The problem at this site is one of mixed chemistry. A greasy surface, built from aromatic, aliphatic and sulfur-bearing side chains, lies beside acidic residues and stretches of exposed backbone. A binder has to bury oil against oil without stranding a charge, and still answer the acids and the backbone with suitable partners. The target is the ArnR1-like winged helix-turn-helix domain-containing protein from Nitrosopumilales, and the binder is a nanobody. Every structure and every verdict on binding here is computed; nothing has been measured at the bench.

The target sequence: MKFVGSFMAKAQYRSKMAQMHEILAIISYEGQYGTNVSNIAHKANLSHHTVIESCKQLVESGLVEQHVDKRNRIFQMTDKGRMFFKEMDRFQNLVCSLNLKY

The starting nanobody: QVQLVESGGGLVQAGGSLRLSCTASGYIAGIVIMAWYRQAPGKERELVAAINAVGSTEYADSVKGRFTISRDNTKNTVSLQMDSLKPEDTAVYYCNAIRKFLYRQTIENFWGQGTQVTVSS

The two are predicted to dock like this:
């Protein structure tokens, strides 16, 4: 059986965790420069309200920090957030490879 | 952007061994499959071996028992150990990575520039 055929199989991954994985991936990639709500919403194909609520939770948990720069809220990954994201990315990739639904 | 950098190609006599390595860098979140393809002159690019995030593997029939793919997820590196090389293994070998985020269903493919493997008789 080819990986491509199995990889294209339908799966429902509307979980909050899967959504958070992509949000954190975007923040992590932006590195020391950080990013804002509009860029995250665009790249993740999410509403501004969803991104704002997710970022609020991430800041409250200490995974992300926010700064104000010329009226823009800029979000950056903390050291704790980088550690957490490595494990989250590994876990999400395992779930994808196993075709698990949760 | 994902950047894939291959190394380890070269010239070797039939029966010999080579080890290819490929390291992924850049926006590497969500890479779930890494693979090696090869393309000989005048032929289409073909899958040689693939490995997913849980370590499950797939091999072309022509290389089974001779080639071994492995992956180090902490270093984002995939390797191909090539033993008992034959002249028909001569090709440019390409590293491939596939990204898929569970929330979105978009599949993205990334390719290295390739490394030449030449097996002389």
């Amino acid at each position: 059986m080819k990986f491509v055929g199995s990889f294209m199989a339908k799966a429902q991954y509307r979980s909050k965790m899967a959504q958070m994985h992509e949000i954190l991936a975007i923040i992590s990639y932006e590195g020391q420069y950080g990013t804002n709500v509009s860029n995250i919403a665009h790249k993740a194909n999410l509403s501004h309200h969803t991104v704002i609520e997710s970022c609020k939770q991430l800041v409250e948990s200490g995974l992300v920090e926010q700064h104000v720069d010329k009226r823009n809220r800029i979000f950056q990954m903390t050291d704790k957030g980088r550690m957490f994201f490595k494990e989250m990315d590994r876990f999400q990739n395992l779930v994808c490879s196993l075709n698990l639904k949760y | 952007q994902v950047q894939l950098v291959e190394s380890g190609g070269g010239l070797v006599q039939a029966g010999g061994s080579l080890r290819l390595s490929c390291t992924a860098s850049g926006y590497i979140a969500g890479i779930v499959i890494m693979a090696w393809y090869r393309q000989a002159p005048g032929k289409e690019r073909e899958l040689v071996a693939a490995i997913n995030a849980v370590g499950s593997t797939e091999y072309a029939d022509s290389v089974k028992g001779r080639f071994t793919i492995s992956r180090d997820n902490t270093k984002n590196t995939v390797s191909l150990q090539m033993d008992s090389l034959k002249p028909e293994d001569t090709a440019v070998y390409y590293c491939n990575a596939i990204r898929k985020f569970l929330y979105r269903q978009t599949i993205e493919n990334f390719w290295g520039q390739g490394t030449q493997v030449t097996v002389s008789s």

Residues are numbered sequentially along each chain. On the target, Phe3, Phe7 and Met8 lie in loops, while His21, Glu22 and Ala25 sit on one helical stretch and Asn93, Val95 and Cys96 on another. In the starting model, the binder's CDR1 and CDR2 cover Phe3, Phe7 and the stretch from Asn93 to Leu98. Its CDR3 supplies Phe101 against His21, Glu22 and Ala25, Leu102 against Tyr13, Val95 and Cys96, Tyr103 near Gln19, and Arg104 in a salt bridge with Glu22. This design is the first current lead.

The first variant is V32W, in CDR1, and it is predicted to be severely damaging. Val32 of the binder rests on the target's Phe7, Asn93 and Cys96. Trp32 keeps all three and adds Ser97, while the binder's Lys100 loses its packing on Phe7. More contact does not mean a better fit: the likely trouble is bulk, since tryptophan is far larger than valine. The current lead is unchanged.

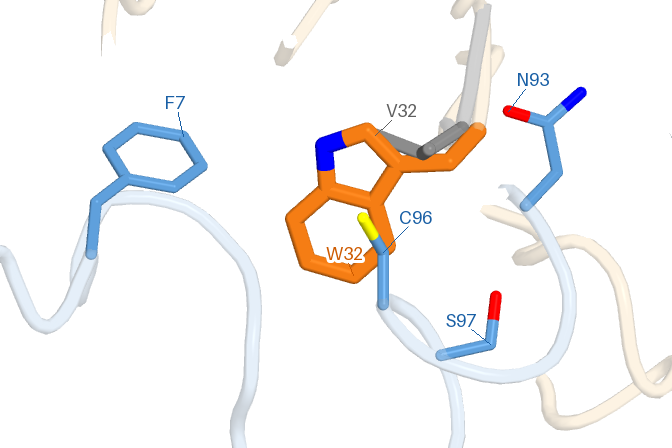
Close-up of V32W, with the old side chain gray, the new one orange, and target residues Phe7, Asn93, Cys96 and Ser97 blue. Each close-up shows one of several predicted models, with close polar atoms joined by dashes; the text goes by what most predictions agree on, which may be fewer bonds.

In CDR3, the replacement L102R is likewise predicted to be badly damaging. Leu102 packs on the target's Tyr13, Val95 and Cys96. Arg102 holds on to Val95 and Cys96 and gains hydrogen bonds to Gln12, but Phe101 next door gives up its packing on Glu22 and Ala25. A plausible reason is that a charged side chain pays a price for sitting where an oily one was buried. The lead stays as it was.

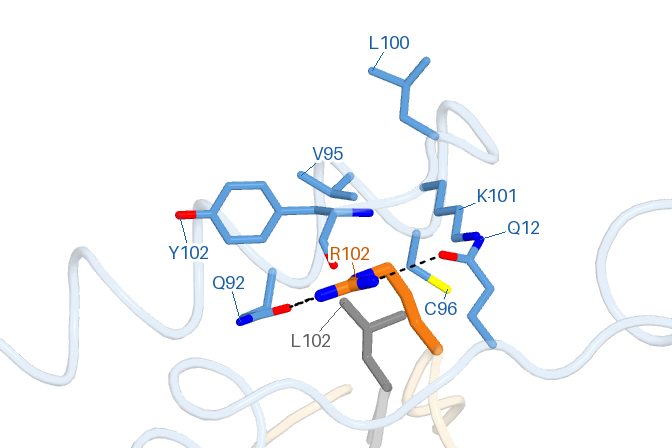
Close-up of L102R with target residues Gln12, Gln92, Val95, Cys96, Leu100, Lys101 and Tyr102.

I31F exchanges one hydrophobic CDR1 side chain for a larger, aromatic one, and is predicted to be damaging. Ile31 only grazes the target's Asn93, and Phe31 does no more. The one listed change lies elsewhere, where the binder's Tyr103 loses its hydrogen bond to Gln19. These contacts do not really explain the result. The lead does not move.

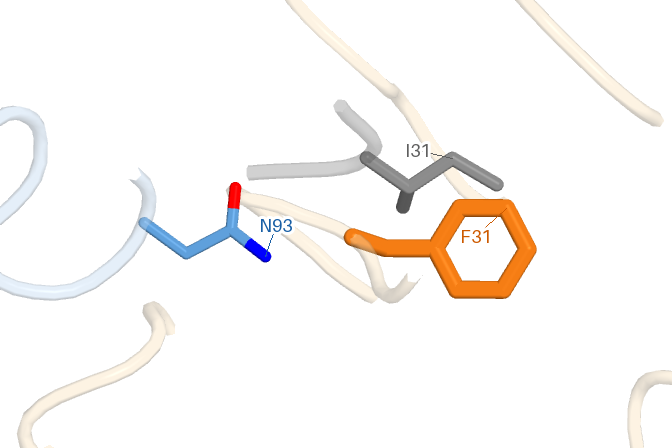
Close-up of I31F with target residue Asn93.

Next comes F101Q, in the middle of CDR3. The prediction is that it is highly damaging. Phe101 lies against the target's His21, Glu22 and Ala25; with Gln101 the model no longer settles on a reliable arrangement, so no new contacts can be read. The loss probably reflects a polar, non-aromatic side chain standing in for a large hydrophobic ring. Phe101 remains in the lead.

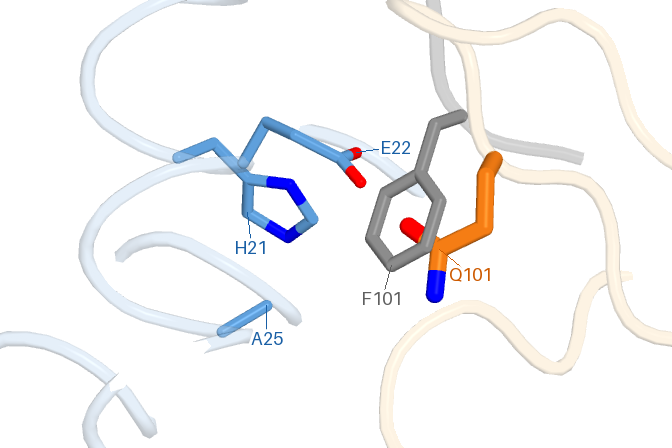
Close-up of F101Q with target residues His21, Glu22 and Ala25.

G30A adds a single methyl group in CDR1, and is predicted to be advantageous. The binder's backbone at position 30 keeps its hydrogen bond to the target's Asp89. Meanwhile Tyr103 shifts its side-chain hydrogen bonding from Gln19 to Glu22 and the backbone of Ala44, and drops its packing on Arg14. Alanine is less flexible than glycine, which may steady the loop, though the contacts do not prove it. The variant becomes the current lead, so everything that follows carries Ala30.

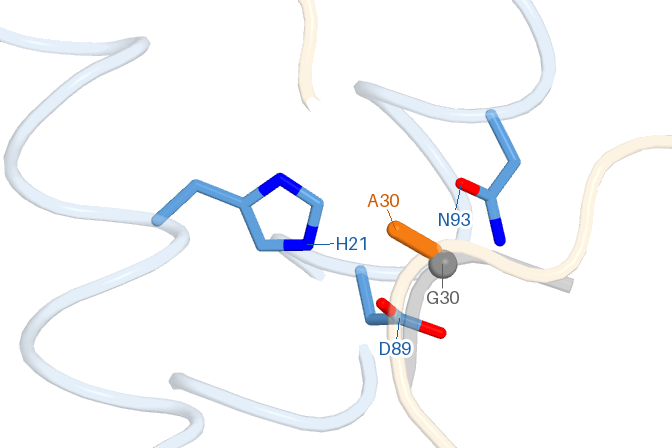
Close-up of G30A with target residues His21, Asp89 and Asn93.

Back at position 32, V32Q tries a polar side chain of moderate size, and is predicted to be damaging. Gln32 still touches Phe7, Asn93 and Cys96, and even gains a hydrogen bond to Asn93. Elsewhere in the binder, Asn52 loses its packing on Ser97 and Lys100 its packing on Cys96. One likely reason is that the new bond does not repay the cost of placing a polar group among partly oily neighbors. The lead keeps Val32.

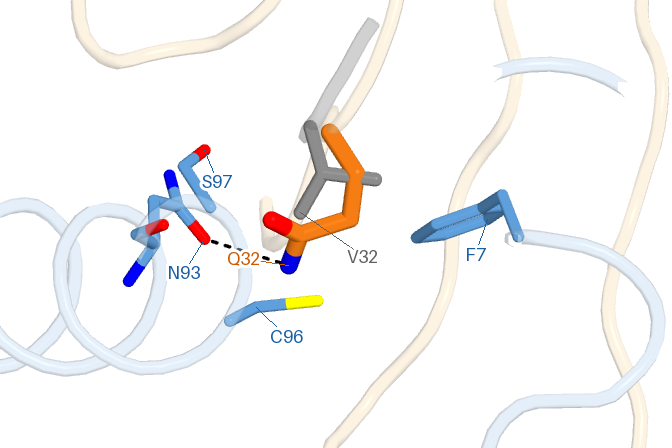
Close-up of V32Q with target residues Phe7, Asn93, Cys96 and Ser97.

At the edge of CDR2, the replacement T57V is predicted to be tolerated, with no clear change either way. Thr57 makes only slight contact with the target's Phe3, and Val57 does the same. Ile107 of the binder picks up packing on Phe7. A side chain with so little to do at the interface probably has little to lose. The variant is not carried forward.

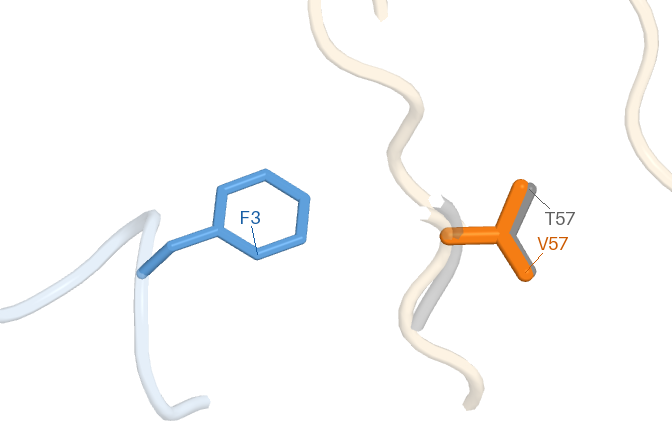
Close-up of T57V with target residue Phe3.

R104D reverses a charge in CDR3, and the predicted effect is profoundly damaging. In the lead, Arg104 forms a salt bridge with the target's Glu22, hydrogen-bonds to the backbone of Lys43 and Ala44, and packs on Ala44. Asp104 has none of these and lies instead against Arg14 and Ala18. Tyr27 gains a hydrogen bond to Glu22, which does not make up the difference. The simplest inference is electrostatic: aspartate cannot pair with an acidic partner. Arg104 stays.

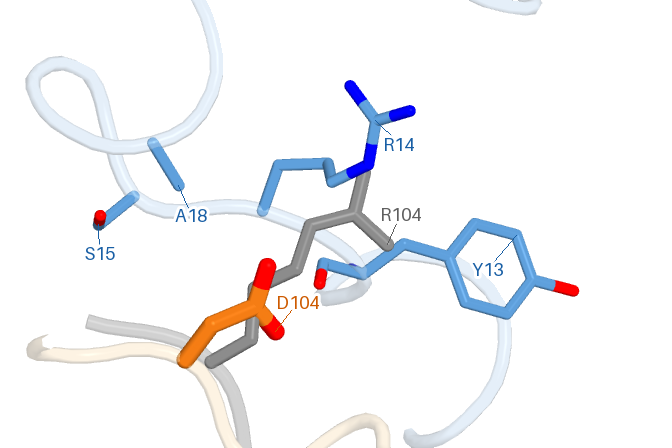
Close-up of R104D, the old binder laid onto the new pose, with target residues Tyr13, Arg14, Ser15 and Ala18.

With L102I, one branched aliphatic side chain takes the place of another, and the change is predicted to be tolerated, leaving the design about level. Leu102 packs on the target's Tyr13, Gln92, Val95 and Cys96, with a backbone-to-backbone hydrogen bond to Tyr13. Ile102 loses both contacts with Tyr13 but keeps the other three residues. Retained oily character in a side chain of the same size probably accounts for the small effect. The lead keeps Leu102.

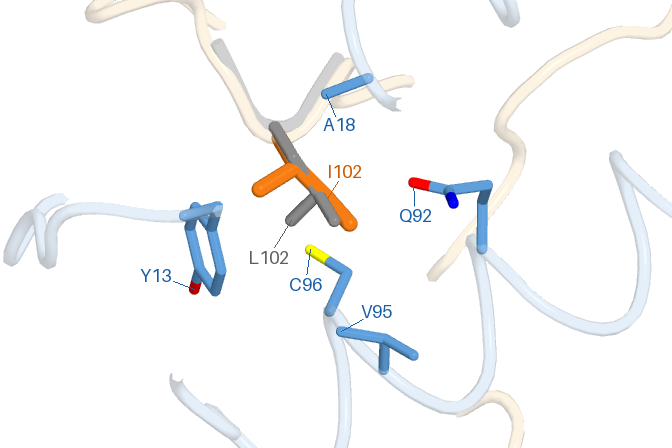
Close-up of L102I with target residues Tyr13, Ala18, Gln92, Val95 and Cys96.

R104W returns to the position facing Glu22, this time with a large aromatic ring, and is predicted to be extremely damaging. The model offers no dependable placement for Trp104, so only the old contacts can be discussed: the salt bridge with Glu22, the hydrogen bonds to the backbone of Lys43 and Ala44, and the packing on Ala44. Tryptophan carries no positive charge and cannot replace that salt bridge, which probably matters here. The lead is retained.

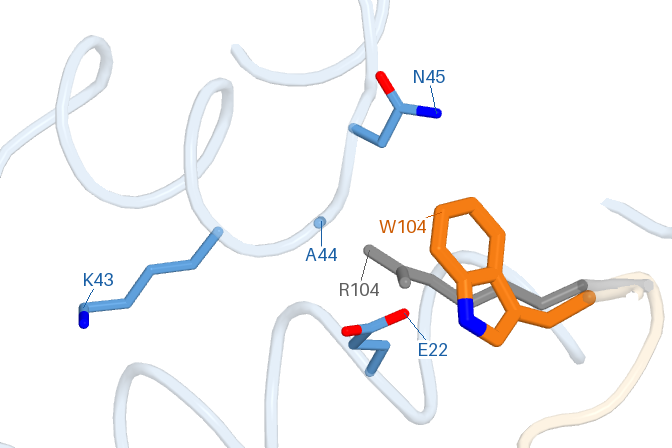
Close-up of R104W, the variant laid onto the earlier design's pose, with target residues Glu22, Lys43, Ala44 and Asn45.

Y103F removes only a hydroxyl group from CDR3, and is predicted to be tolerated, with no real gain or loss. Tyr103 hydrogen-bonds to the target's Glu22 and to the backbone of Ala44. Phe103 loses both bonds, yet still packs on Ala18, Gln19 and Leu46, touches Arg14, and gains a hydrogen bond from its own backbone to Gln12. The preserved ring packing may offset the lost polar contacts. Tyr103 remains in the lead.

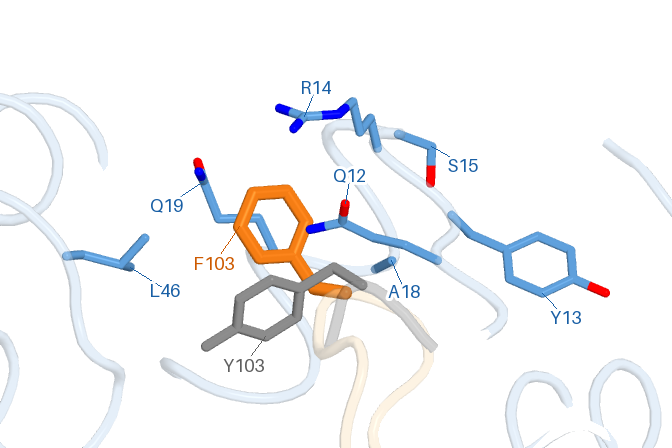
Close-up of Y103F with target residues Gln12, Tyr13, Arg14, Ser15, Ala18, Gln19 and Leu46.

I31N puts a polar amide where CDR1 has an aliphatic side chain, and is predicted to be severely damaging. Ile31 has only a marginal contact with the target's Asn93, and the variant gives no trustworthy pose to compare. So small a contact cannot account for so large a drop, and the cause stays open. The lead is unaltered.

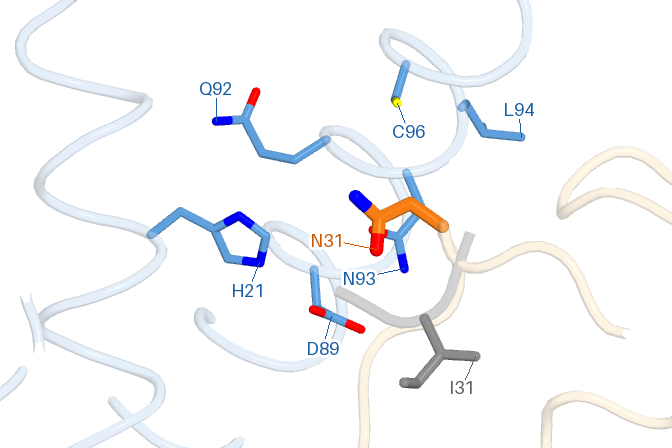
Close-up of I31N, the variant laid onto the earlier design's pose, with target residues His21, Asp89, Gln92, Asn93, Leu94 and Cys96.

L102K places a positive charge in the pocket around position 102, and the predicted outcome is heavily damaging. Of Leu102's partners on the target, Tyr13, Gln92, Val95 and Cys96, Lys102 keeps only Val95, and the backbone bond to Tyr13 goes too. Ile98 of the binder also leaves Phe7. As with arginine, burying charge against an oily surface is the probable cost. Leu102 is kept.

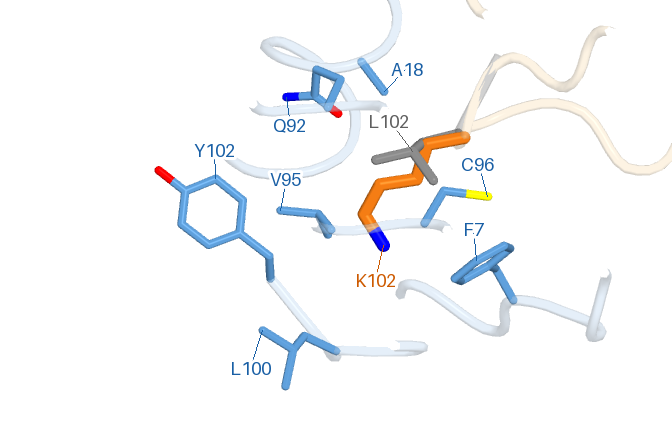
Close-up of L102K with target residues Phe7, Ala18, Gln92, Val95, Cys96, Leu100 and Tyr102.

I31T swaps in a smaller side chain bearing a hydroxyl group, and is predicted to be gravely damaging. Once more the model does not converge on a usable interface, and Ile31's faint touch on the target's Asn93 is too little to explain the loss. The lead still has Ile31.

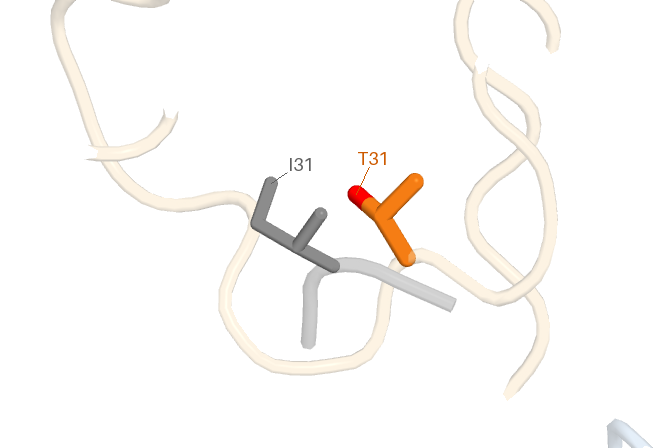
Close-up of I31T, with no target residue close enough to be drawn.

Y103H exchanges the phenol ring for an imidazole, and is predicted to be advantageous. His103 keeps the hydrogen bonds to the target's Glu22 and to the backbone of Ala44, along with packing on Ala18, Gln19 and Leu46, and its backbone now bonds to Gln12. Elsewhere, Ile33 and Ile98 gain packing on Met8, while Val32, Ile98 and Lys100 give up Phe7. Histidine can carry a positive charge, which may suit the acidic neighbor Glu22. The current lead now holds both Ala30 and His103.

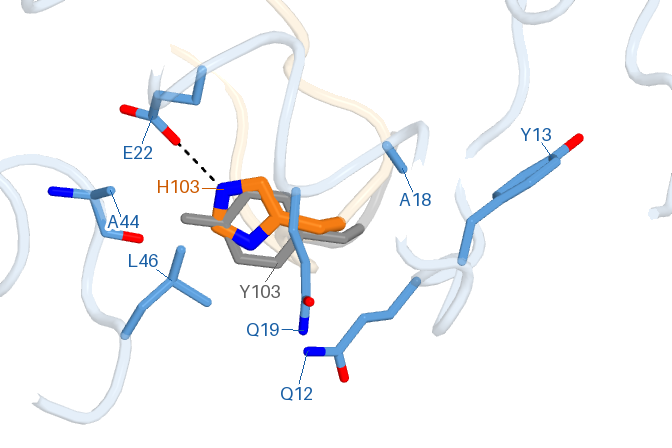
Close-up of Y103H with target residues Gln12, Tyr13, Ala18, Gln19, Glu22, Ala44 and Leu46.

F101V asks whether a small hydrophobic side chain can do the work of a ring. It is predicted to be drastically damaging. Phe101 covers the target's His21, Glu22 and Ala25; Val101 reaches only Glu22. Nearby, Leu102 loses its backbone bond to Tyr13 and its packing on Val95. Valine is oily but much smaller, so lost size is the likely reason. The lead keeps Phe101.

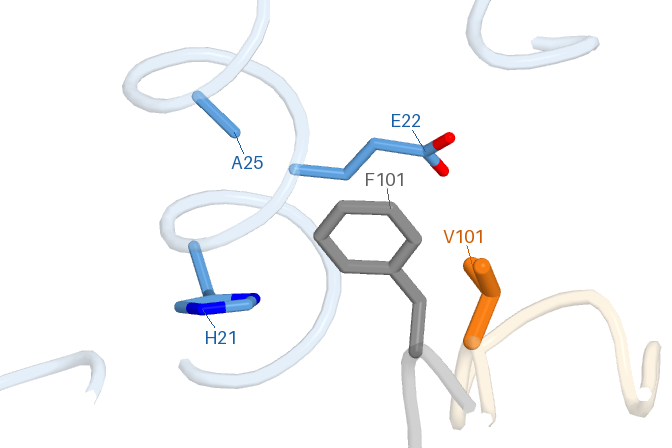
Close-up of F101V with target residues His21, Glu22 and Ala25.

L102F is an oily replacement with more bulk, and is predicted to be damaging. Phe102 reproduces Leu102's contacts with the target's Tyr13, Val95 and Cys96, including the backbone bond. The losses are elsewhere: Ile33 and Ile98 leave Met8, and Lys100 drops its hydrogen bond to the backbone of Ala11. A larger ring may be pushing its surroundings out of place. The lead is unchanged.

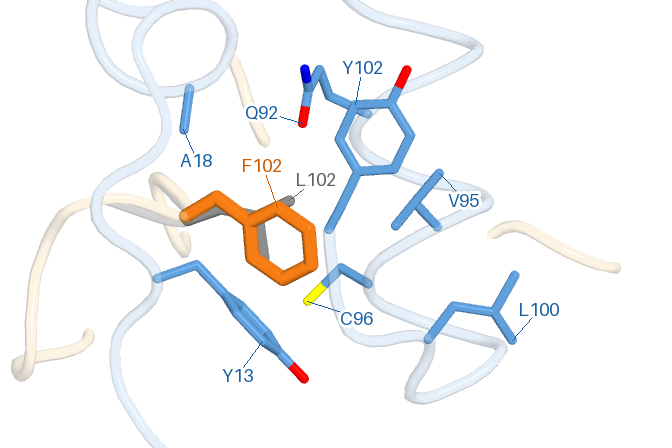
Close-up of L102F with target residues Tyr13, Ala18, Gln92, Val95, Cys96, Leu100 and Tyr102.

F101S sets a small hydroxyl-bearing side chain at the same central position, and is predicted to be very strongly damaging. Ser101 makes a hydrogen bond to the target's Glu22 but gives up the packing on His21, Glu22 and Ala25. One polar contact apparently does not replace a buried aromatic surface. The lead stands.

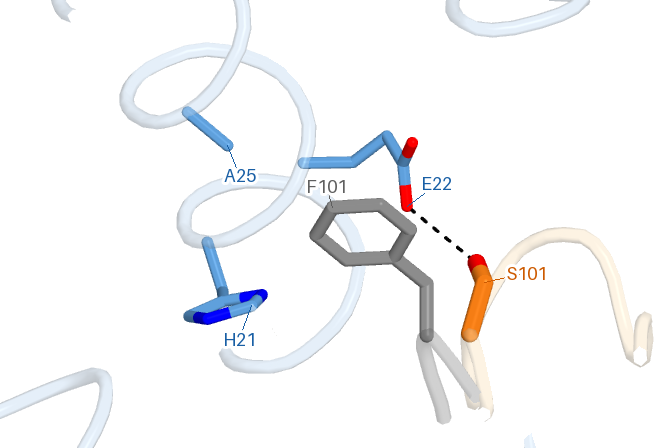
Close-up of F101S with target residues His21, Glu22 and Ala25.

The best design overall is therefore the lead with G30A/Y103H, predicted to bind far better than the starting nanobody. Each replacement improved the prediction when it was added alone to the lead of the time.

The final nanobody: QVQLVESGGGLVQAGGSLRLSCTASGYIAAIVIMAWYRQAPGKERELVAAINAVGSTEYADSVKGRFTISRDNTKNTVSLQMDSLKPEDTAVYYCNAIRKFLHRQTIENFWGQGTQVTVSS

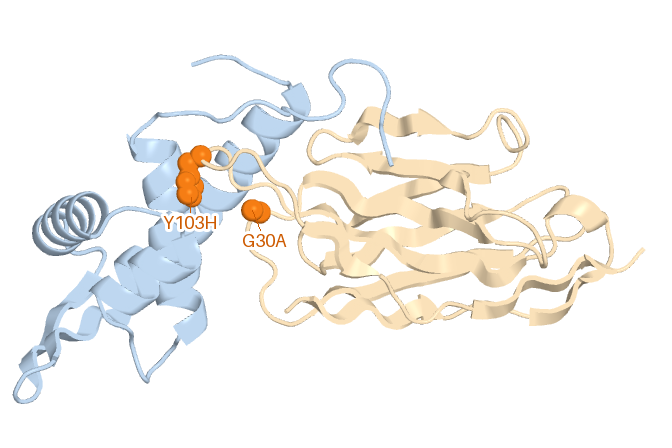
The whole final complex, target pale blue and binder pale orange, with the side chains that differ from the start as orange spheres.

What the predictions favor is a binder whose CDR3 carries most of the tested load. Position 101 wants a large aromatic side chain against His21, Glu22 and Ala25; glutamine, valine and serine all fail there, so neither polarity nor small oily size is enough. Position 104 wants arginine facing Glu22, and both a reversed charge and an uncharged ring are heavily penalized. Position 102 wants a mid-sized aliphatic side chain beside Val95 and Cys96: leucine and isoleucine are about equal, phenylalanine is worse, and lysine and arginine are far worse. Position 103 accepts tyrosine or phenylalanine, with histidine preferred near Glu22 and Ala44.

In CDR1, position 32 favors compact valine over bulky tryptophan or polar glutamine, and position 30 favors alanine over glycine while its backbone holds Asp89. Position 31 favors isoleucine over phenylalanine, asparagine or threonine, for reasons the contacts leave unclear. Position 57 in CDR2 seems indifferent between threonine and valine. The things to avoid are charge in the oily pocket, excess bulk at positions 32 and 102, and trading buried hydrophobic surface for a single new hydrogen bond.